How can a small protein grip a surface that mixes oily patches with lysines, arginine and histidine? Nonpolar groups favor burial, while charged and polar groups need partners to replace the water they give up. The target here is a PUA domain-containing protein, or possibly one domain of it, from a Candidatus Bathyarchaeota archaeon.

Target sequence: MERIYRARRTMRRKEARELLKEASNLFGEIETGLVEEAKLDDEIWIYLIDGSPMMARKGGNLIPLLTSPAIDRLPSIYIDMGAVPHICKGADVMIPGIVDVETDFGAGSLIAVRDIRHRKALSIGRALLSSGEIKKGGRGRAVENIHYVGDKIWKTLHS

Starting binder, 90 residues: QEIDLSGLDFELTEGMKMYLIQLTESFIENGAKVSQKSAILLFKLAEKFESKELFKLAVKLVKKAKEEGQEFDDGKIEKARYEAFEFEPQ

Modelled complex:
């Protein structure tokens, strides 16, 4: 599998340590190793550990990749099957599209967005509302869609 | 543990194709069941998305399901498979 990165380099020790600490706070401890930083474009960075892509930074958000086992440590929301096509185009998750909330979380938390029928993760997002606020129901945006199956990050990892 | 694609709106987007590919791969690896209706639909979607990868995965999923004891109407399955890629079934 070829990777098309514009700038790939070993991170300096201090930078790598700060990145791994940030990642640990957001989605749990990441296996340590040689940390590389790779620029996908002006807005997206990919981070590799021992040659394997593990994380991305997009729009200031550090996230695990959908291919990473770290997504299993994130709180999950389960969306209606009717919402799946919209999420796969990059739409945010709206309150009415959420069928179930697995665990409690606060606003700002990273969220694994999963379909209700097969429980398959299709997006990593950031909670705009807490789980409590979502459970109250209503309308509006609940989760900002950051990384989804078929997006630019995904295509680079699977091209 | 069964693929159920009923009621899903199948927009022809890259994201939907990749979702279906990932889902199918996951169920092959975990030995999930597939209904005859869903298997037939996967072949039709492989054609609509023009995806040889999804087609090959659908073939593999049905083969593995049969090996694990699932029963299908082979005539209906082969018809769907043929219609999806009648000139290039592999």
């Amino acid at each position: 599998m070829e990777r098309i990165y514009r700038a790939r380099r070993t991170m300096r020790r201090k930078e790598a340590r700060e990145l791994l600490k940030e990642a640990s706070n957001l989605f749990g401890e990441i296996e340590t190793g040689l940390v590389e930083e790779a620029k996908l474009d002006d807005e997206i960075w990919i981070y590799l550990i021992d040659g394997s892509p593990m994380m991305a930074r997009k729009g200031g958000n550090l996230i695990p990749l959908l291919t990473s086992p770290a997504i299993d440590r994130l709180p999950s929301i389960y969306i209606d099957m009717g919402a799946v096509p919209h999420i796969c185009k990059g739409a945010d998750v709206m309150i009415p599209g959420i069928v179930d909330v697995e665990t409690d979380f606060g606003a700002g938390s990273l969220i694994a967005v999963r379909d209700i029928r097969h429980r398959k993760a299709l997006s990593i997002g950031r909670a705009l509302l807490s789980s409590g606020e979502i459970k109250k129901g209503g309308r509006g945006r609940a989760v900002e869609n950051i990384h989804y199956v078929g997006d630019k990050i995904w295509k680079t990892l699977h091209s | 543990q069964e693929i159920d694609l009923s009621g899903l709106d199948f927009e022809l987007t890259e994201g939907m194709k990749m979702y279906l590919i990932q889902l199918t791969e996951s169920f092959i690896e975990n030995g999930a069941k597939v209904s005859q209706k869903s298997a037939i639909l996967l072949f039709k979607l492989a054609e609509k998305f023009e995806s040889k990868e999804l087609f090959k995965l659908a073939v593999k999923l049905v083969k593995k399901a049969k090996e694990e004891g699932q029963e299908f109407d082979d005539g209906k399955i082969e018809k769907a498979r043929y219609e999806a890629f009648e000139f290039e079934p592999q």

Nothing here is measured in a lab: the structures are computed, and each outcome reflects a model's assessment of the interface. Every round makes one or two swaps in the reference, the best binder so far, and compares the variant with it.

## Round 1: Gly15

Problem: Does Gly15Ala make the binder less sticky toward the target in the model?

Solution: Yes, it is predicted to be far less sticky. Gly15, in the binder's first helix, only grazes target Cys88, Val149 and Gly150, and with alanine the model finds no convincing bound arrangement. The helix probably lies too close to the target to admit a methyl group. The starting design remains the reference.

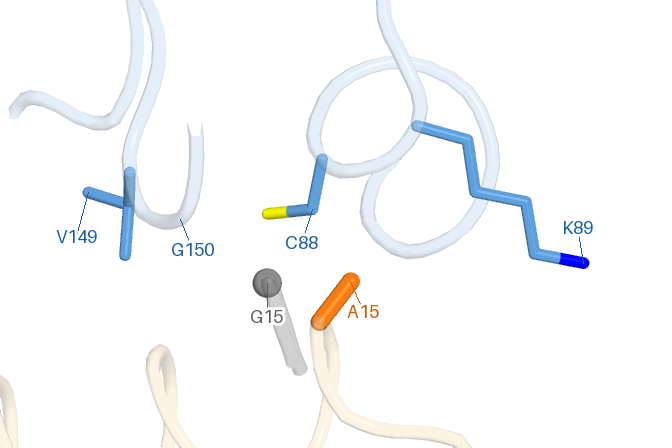
Gly15Ala, with the old residue in gray, the new in orange, and target Cys88, Lys89, Val149 and Gly150 in blue. These views use one predicted model apiece and draw its polar contacts as dashes; the text counts only contacts that most of the models share.

## Round 2: Met18 and Tyr82

Problem: Would dropping the Met18Glu and Tyr82Gly pair from the panel mean missing a better predicted binder?

Solution: Yes, it is predicted to bind better, and both swaps enter the reference. Met18, in the first helix, rests against target Gly150 and Trp154. Glutamate keeps the Trp154 contact and adds a hydrogen bond, plausibly to the indole NH. Binder position 82, in the fourth helix, has no lasting target contact before or after. The new bond may help, but neither swap can be credited alone.

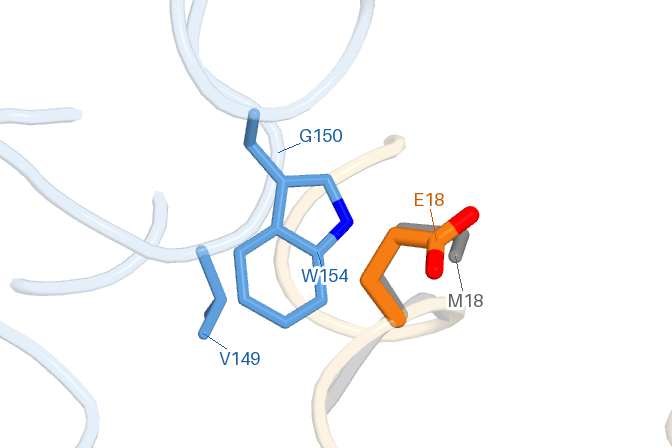
Met18Glu beside target Val149, Gly150 and Trp154.

## Round 3: Gln1

Problem: Is the Gln1Asn variant predicted to bind more strongly?

Solution: Yes, it appears stronger and becomes the reference. Neither amide at the binder's N-terminus touches the target consistently, but binder Tyr19 gains a hydrogen bond to target His118. Any benefit seems indirect, and the contacts do not show how it arises.

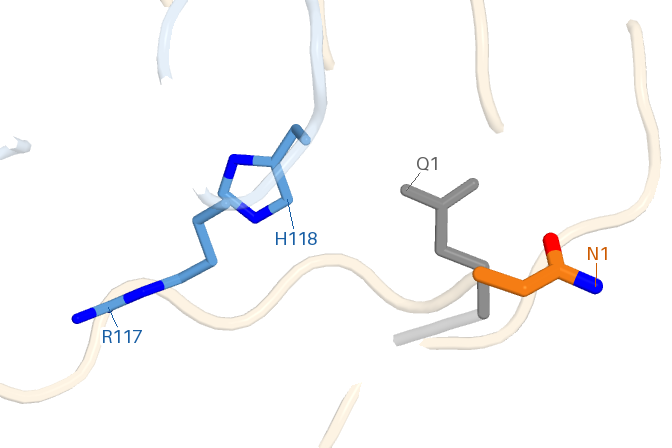
Gln1Asn with target Arg117 and His118.

## Round 4: Glu18

Problem: With Glu18Leu, is the binder expected to become less sticky?

Solution: Yes, much less in the model, so Glu18 stays. Glutamate lies against target Val149, Gly150 and Trp154 and hydrogen-bonds to the tryptophan, whereas leucine only brushes all three. Binder Asp4 and Glu14 also lose their packing against target Arg117 and Lys155, respectively. This spot seems to suit an unbranched chain with a polar tip.

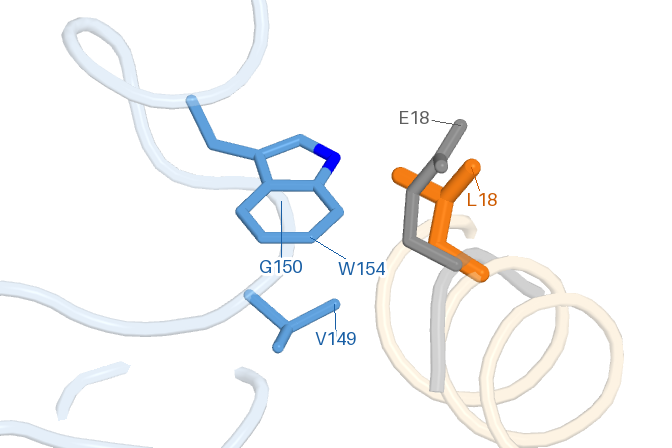
Glu18Leu beside target Val149, Gly150 and Trp154.

## Round 5: Glu2

Problem: Would leaving out Glu2Asp mean passing over a better predicted binder?

Solution: No, predicted binding declines, and Glu2 stays. Both acids, in the binder's opening loop, make only glancing contact with target His118. Shortening the side chain coincides with losing the bond from binder Tyr19 to that histidine, which may account for the decline.

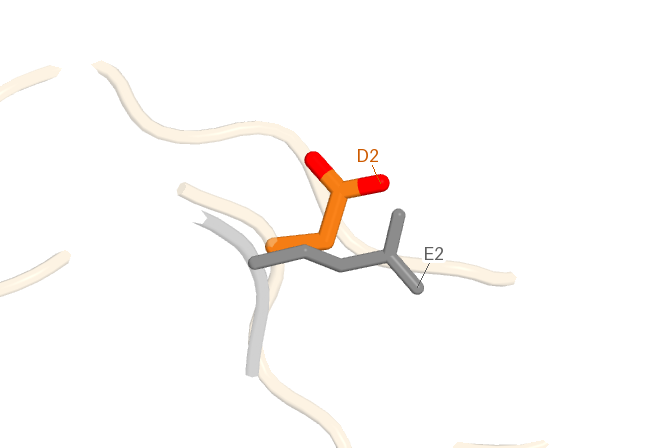
Glu2Asp, with no target residue near enough to draw.

## Round 6: Glu11

Problem: Is the Glu11Ile variant predicted to bind more strongly?

Solution: No, it appears far weaker and is set aside. Glu11, in the loop before the binder's first helix, lies along target Lys89 and forms a salt bridge with it. Isoleucine makes no stable contact, and the binder docks differently. The charge pair probably helps position this loop.

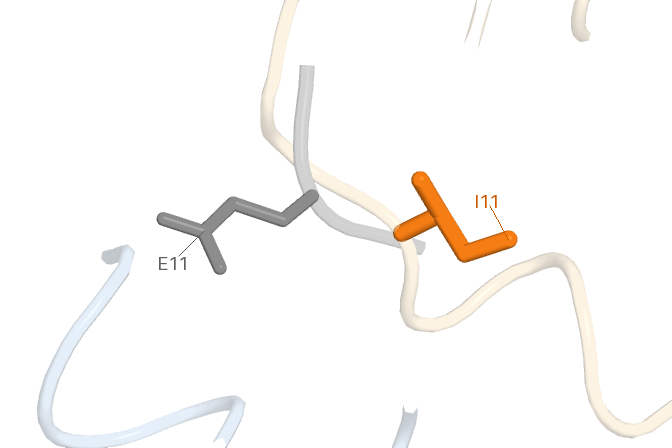
Glu11Ile, with the old binder laid onto the new pose and no target residue near enough to draw.

## Round 7: Leu8

Problem: Does Leu8Asp lower the binder's predicted stickiness?

Solution: Yes, it is modelled as less sticky, and Leu8 stays. This binder loop residue trades nonpolar contact with target Met81 for a salt bridge to target Arg117, while binder Tyr19 loses its bond to target His118. An exposed charge pair, competing with water, apparently cannot repay those losses.

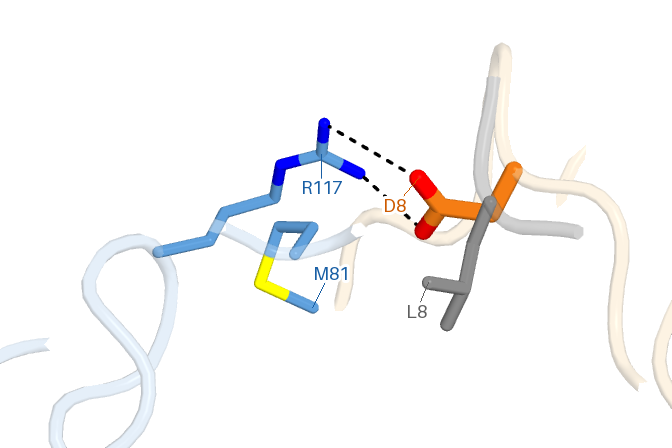
Leu8Asp with target Met81 and Arg117.

## Round 8: Glu11

Problem: Would omitting Glu11Met cost us a better predicted binder?

Solution: No, computed binding falls, and Glu11 stays. Methionine settles against target Pro85 but gives up the packing and salt bridge with target Lys89. The fall is smaller than with isoleucine, perhaps because a flexible chain still finds some contact. Both results suggest that the charge matters.

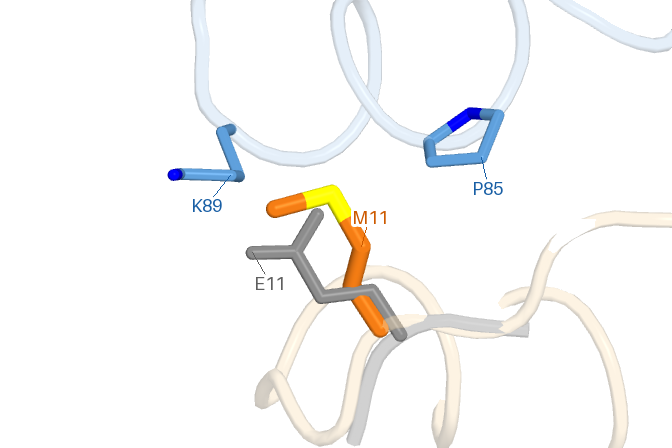
Glu11Met with target Pro85 and Lys89.

## Round 9: Tyr19

Problem: Is the Tyr19Met variant predicted to bind more strongly?

Solution: No, it appears much weaker, so Tyr19 stays. From the binder's first helix, tyrosine presses against target Val84, Asp115 and Lys120 and hydrogen-bonds to His118. Methionine yields no reliable docking, suggesting that nonpolar bulk alone cannot replace a flat ring tipped with a hydroxyl.

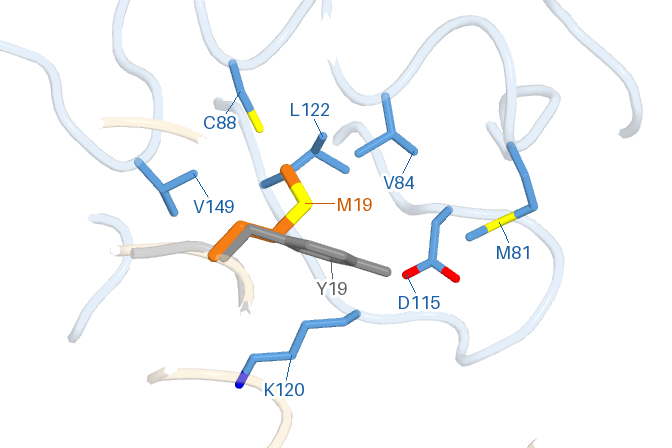
Tyr19Met laid onto the earlier design's pose, with target residues including Val84, Asp115 and Lys120.

## Round 10: Tyr19

Problem: With Tyr19Ser, does the modelled binder become less sticky?

Solution: Yes, it is predicted to be far less sticky, and the reference stands. No trustworthy complex emerges. Serine has a hydroxyl, but is presumably too short to reach target His118 or fill tyrosine's space beside target Val84.

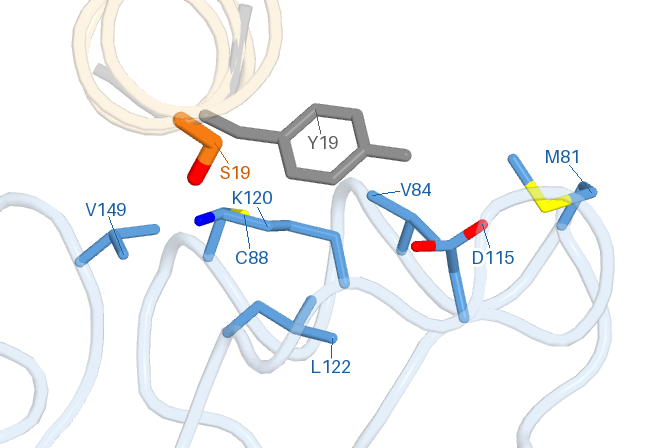
Tyr19Ser laid onto the earlier design's pose, with target residues including Val84, Asp115 and Lys120.

## Round 11: Leu23

Problem: Would dropping Leu23Phe mean missing a better predicted binder?

Solution: No, predicted binding drops steeply, and Leu23 stays. One helical turn beyond binder Tyr19, leucine leans on target His118. With phenylalanine the model cannot place the binder confidently, possibly because the larger, rigid ring crowds the target's histidine loop.

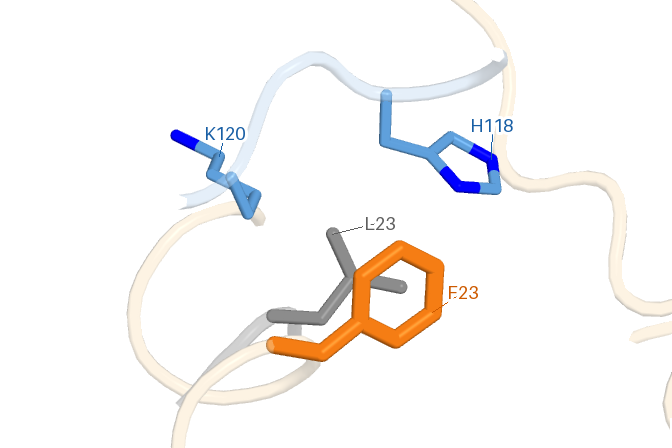
Leu23Phe beside target His118 and Lys120.

## Round 12: Leu8 and Glu14

Problem: Is the variant with Leu8Asp and Glu14Gln predicted to bind more strongly?

Solution: No, it appears weaker, and neither swap is kept. Asp8 pairs with target Arg117, this time retaining contact with target Met81. In the first helix, Glu14 rests on target Lys155, whereas neutral glutamine only skims Lys155 and Gly150. Binder Gln22 gains contact with target Lys120, but binder Tyr19 loses its bond to target His118. Leu8Asp alone already lowers predicted binding, so the effect of Glu14Gln is unclear.

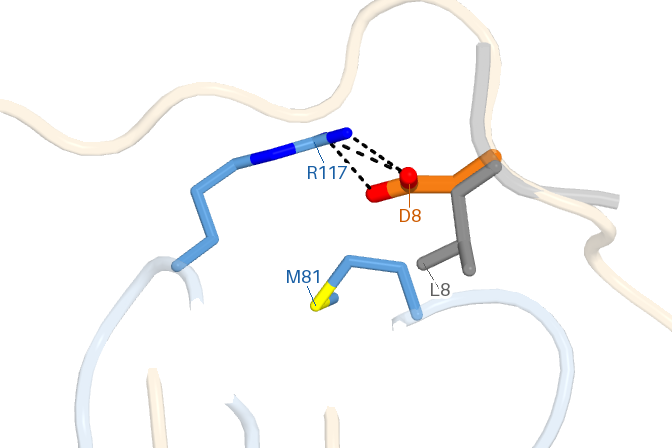
Leu8Asp with target Met81 and Arg117.

## Round 13: Tyr19

Problem: Is Tyr19Gln expected to make the binder less sticky?

Solution: Yes, far less in the model, so Tyr19 stays. Again there is no dependable bound structure. Glutamine can form hydrogen bonds but lacks a broad face to set against target Val84, Asp115 and Lys120. Together, the three replacements suggest a need for the aromatic ring, perhaps with its hydroxyl.

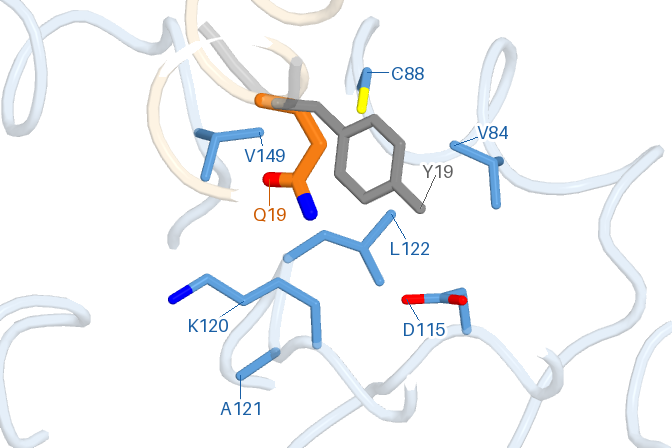
Tyr19Gln laid onto the earlier design's pose, with target residues including Val84, Asp115 and Lys120.

## Round 14: Leu8

Problem: Would removing Leu8Pro from the panel forfeit a better predicted binder?

Solution: No, predicted binding falls sharply, and the reference stands. Proline gives up leucine's contact with target Met81 and just grazes target Gly82. Binder Gln22 gains contact with target Lys120, while binder Tyr19 again loses its bond to target His118. Proline probably lacks reach and constrains the loop.

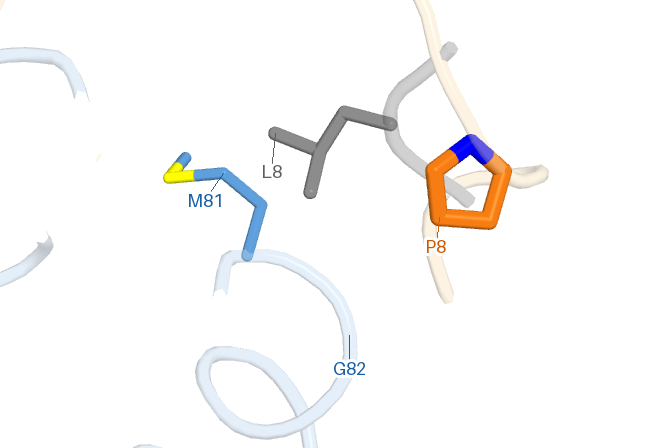
Leu8Pro beside target Met81 and Gly82.

## Round 15: Leu8

Problem: Is the Leu8Met variant predicted to bind more strongly?

Solution: Yes, it appears stronger and becomes the reference. Methionine keeps the contact with target Met81 and also reaches target Val84. A long, flexible, nonpolar chain seems to cover this oily patch better than branched leucine, charged aspartate or compact proline.

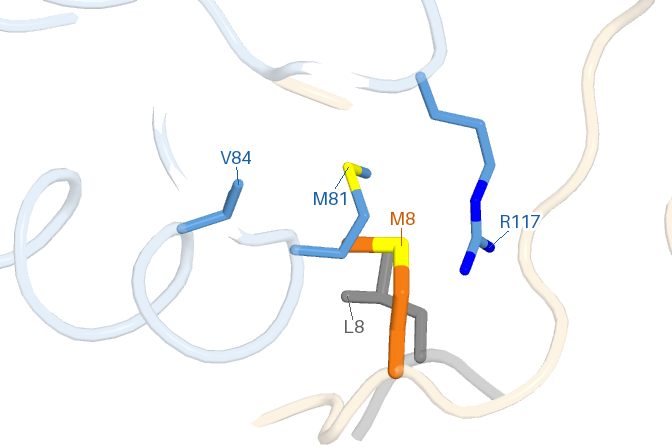
Leu8Met with target Met81, Val84 and Arg117.

## Round 16: Lys37

Problem: Does Lys37Glu make the binder less sticky in the model?

Solution: No, it is predicted to be about equally sticky, and Lys37 stays. Neither side chain, in the binder's second helix, engages the target steadily. Reversing a charge away from the interface seems to matter little here.

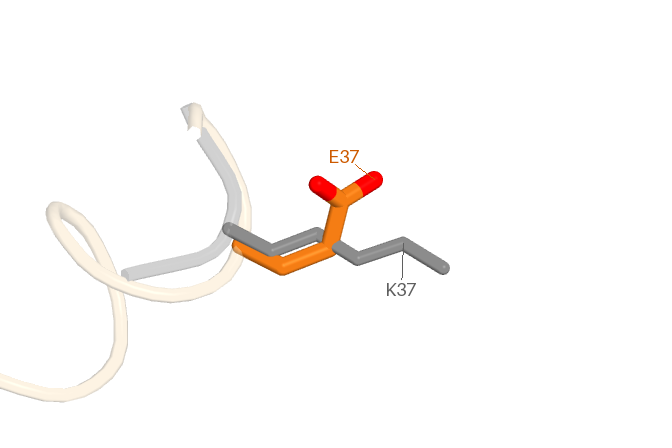
Lys37Glu, with no target residue near enough to draw.

## Round 17: Gln22 and Glu86

Problem: Would skipping the Gln22Glu and Glu86Lys pair mean missing a better predicted binder?

Solution: No, predicted binding is about the same, and neither is kept. Gln22, in the first helix, touches target Lys120 and Trp154 and hydrogen-bonds to the backbone of Ala121. Glutamate, lacking the amide's donor group, retains only the Trp154 contact. Binder position 86, in the fourth helix, has no regular target contact either way. The lost contacts may be minor, or the swaps may offset each other.

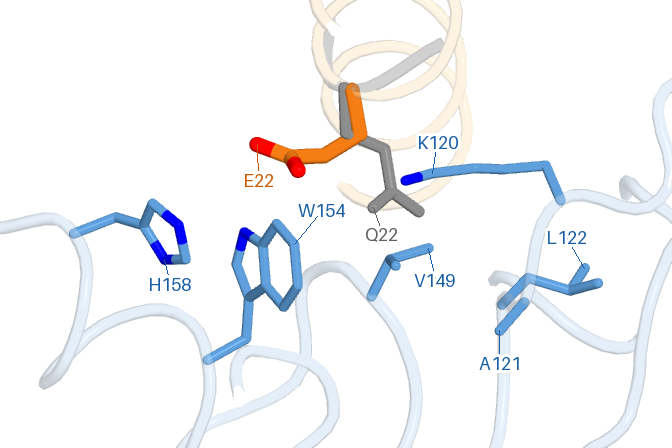
Gln22Glu with target residues including Lys120, Ala121 and Trp154.

## Round 18: Ser35 and Glu88

Problem: Is the variant with Ser35Thr and Glu88Leu predicted to bind more strongly?

Solution: No, it appears comparable, and the reference is unchanged. Both binder loop positions lack sustained target contact before and after. Binder Asp4 loses its salt bridge to target Arg117, and binder Glu11 its contact with target Pro85, with no evident net cost.

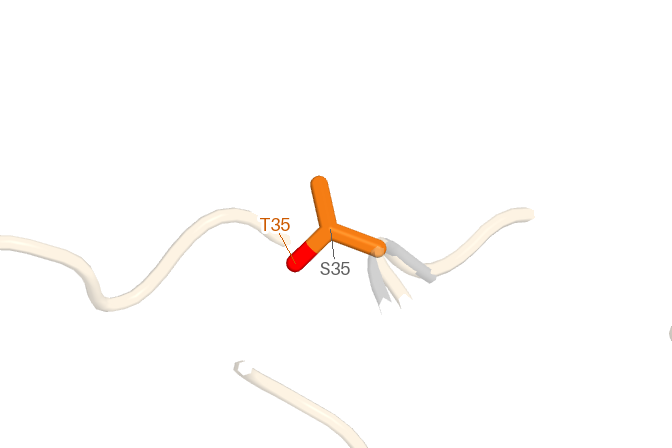
Ser35Thr, with no target residue near enough to draw.

## What the target wants

The best design is the round 15 reference, carrying Gln1Asn, Leu8Met, Met18Glu and Tyr82Gly. It is predicted to bind far better than the start, with a confidently modelled interface.

Final binder: NEIDLSGMDFELTEGMKEYLIQLTESFIENGAKVSQKSAILLFKLAEKFESKELFKLAVKLVKKAKEEGQEFDDGKIEKARGEAFEFEPQ

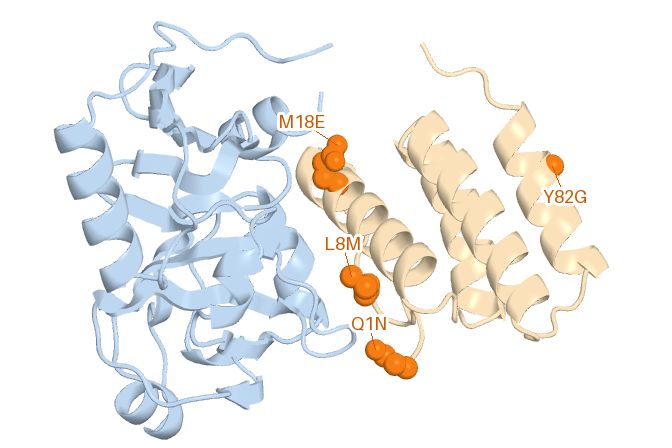
The final complex, with the target pale blue, the binder pale orange, and side chains that differ from the start as orange spheres.

The binder's opening loop and first helix carry the interface. In the loop, the predictions favor flexible, nonpolar Met8 against target Met81 and Val84, and acidic Glu11 paired with target Lys89. In the helix, they favor tiny Gly15, Glu18 hydrogen-bonded to target Trp154, and moderately sized Leu23 against target His118 and Lys120. Binder Tyr19 looks central, setting its ring on target Val84 and hydrogen-bonding to Asp115 and His118.

Other contacts are modelled but never varied. Binder Asp4 and Ser6 form backbone hydrogen bonds with the target's Arg117 loop, while binder Met16 covers target Val84, Pro85 and Cys88, and binder Phe27 meets target His118.

The predictions argue against aspartate or proline at binder position 8, nonpolar replacements at 11, added bulk at 15 or 23, leucine at 18, and losing the ring at 19. They also favor care at the N-terminus, where small changes accompany the gain or loss of the bond between binder Tyr19 and target His118.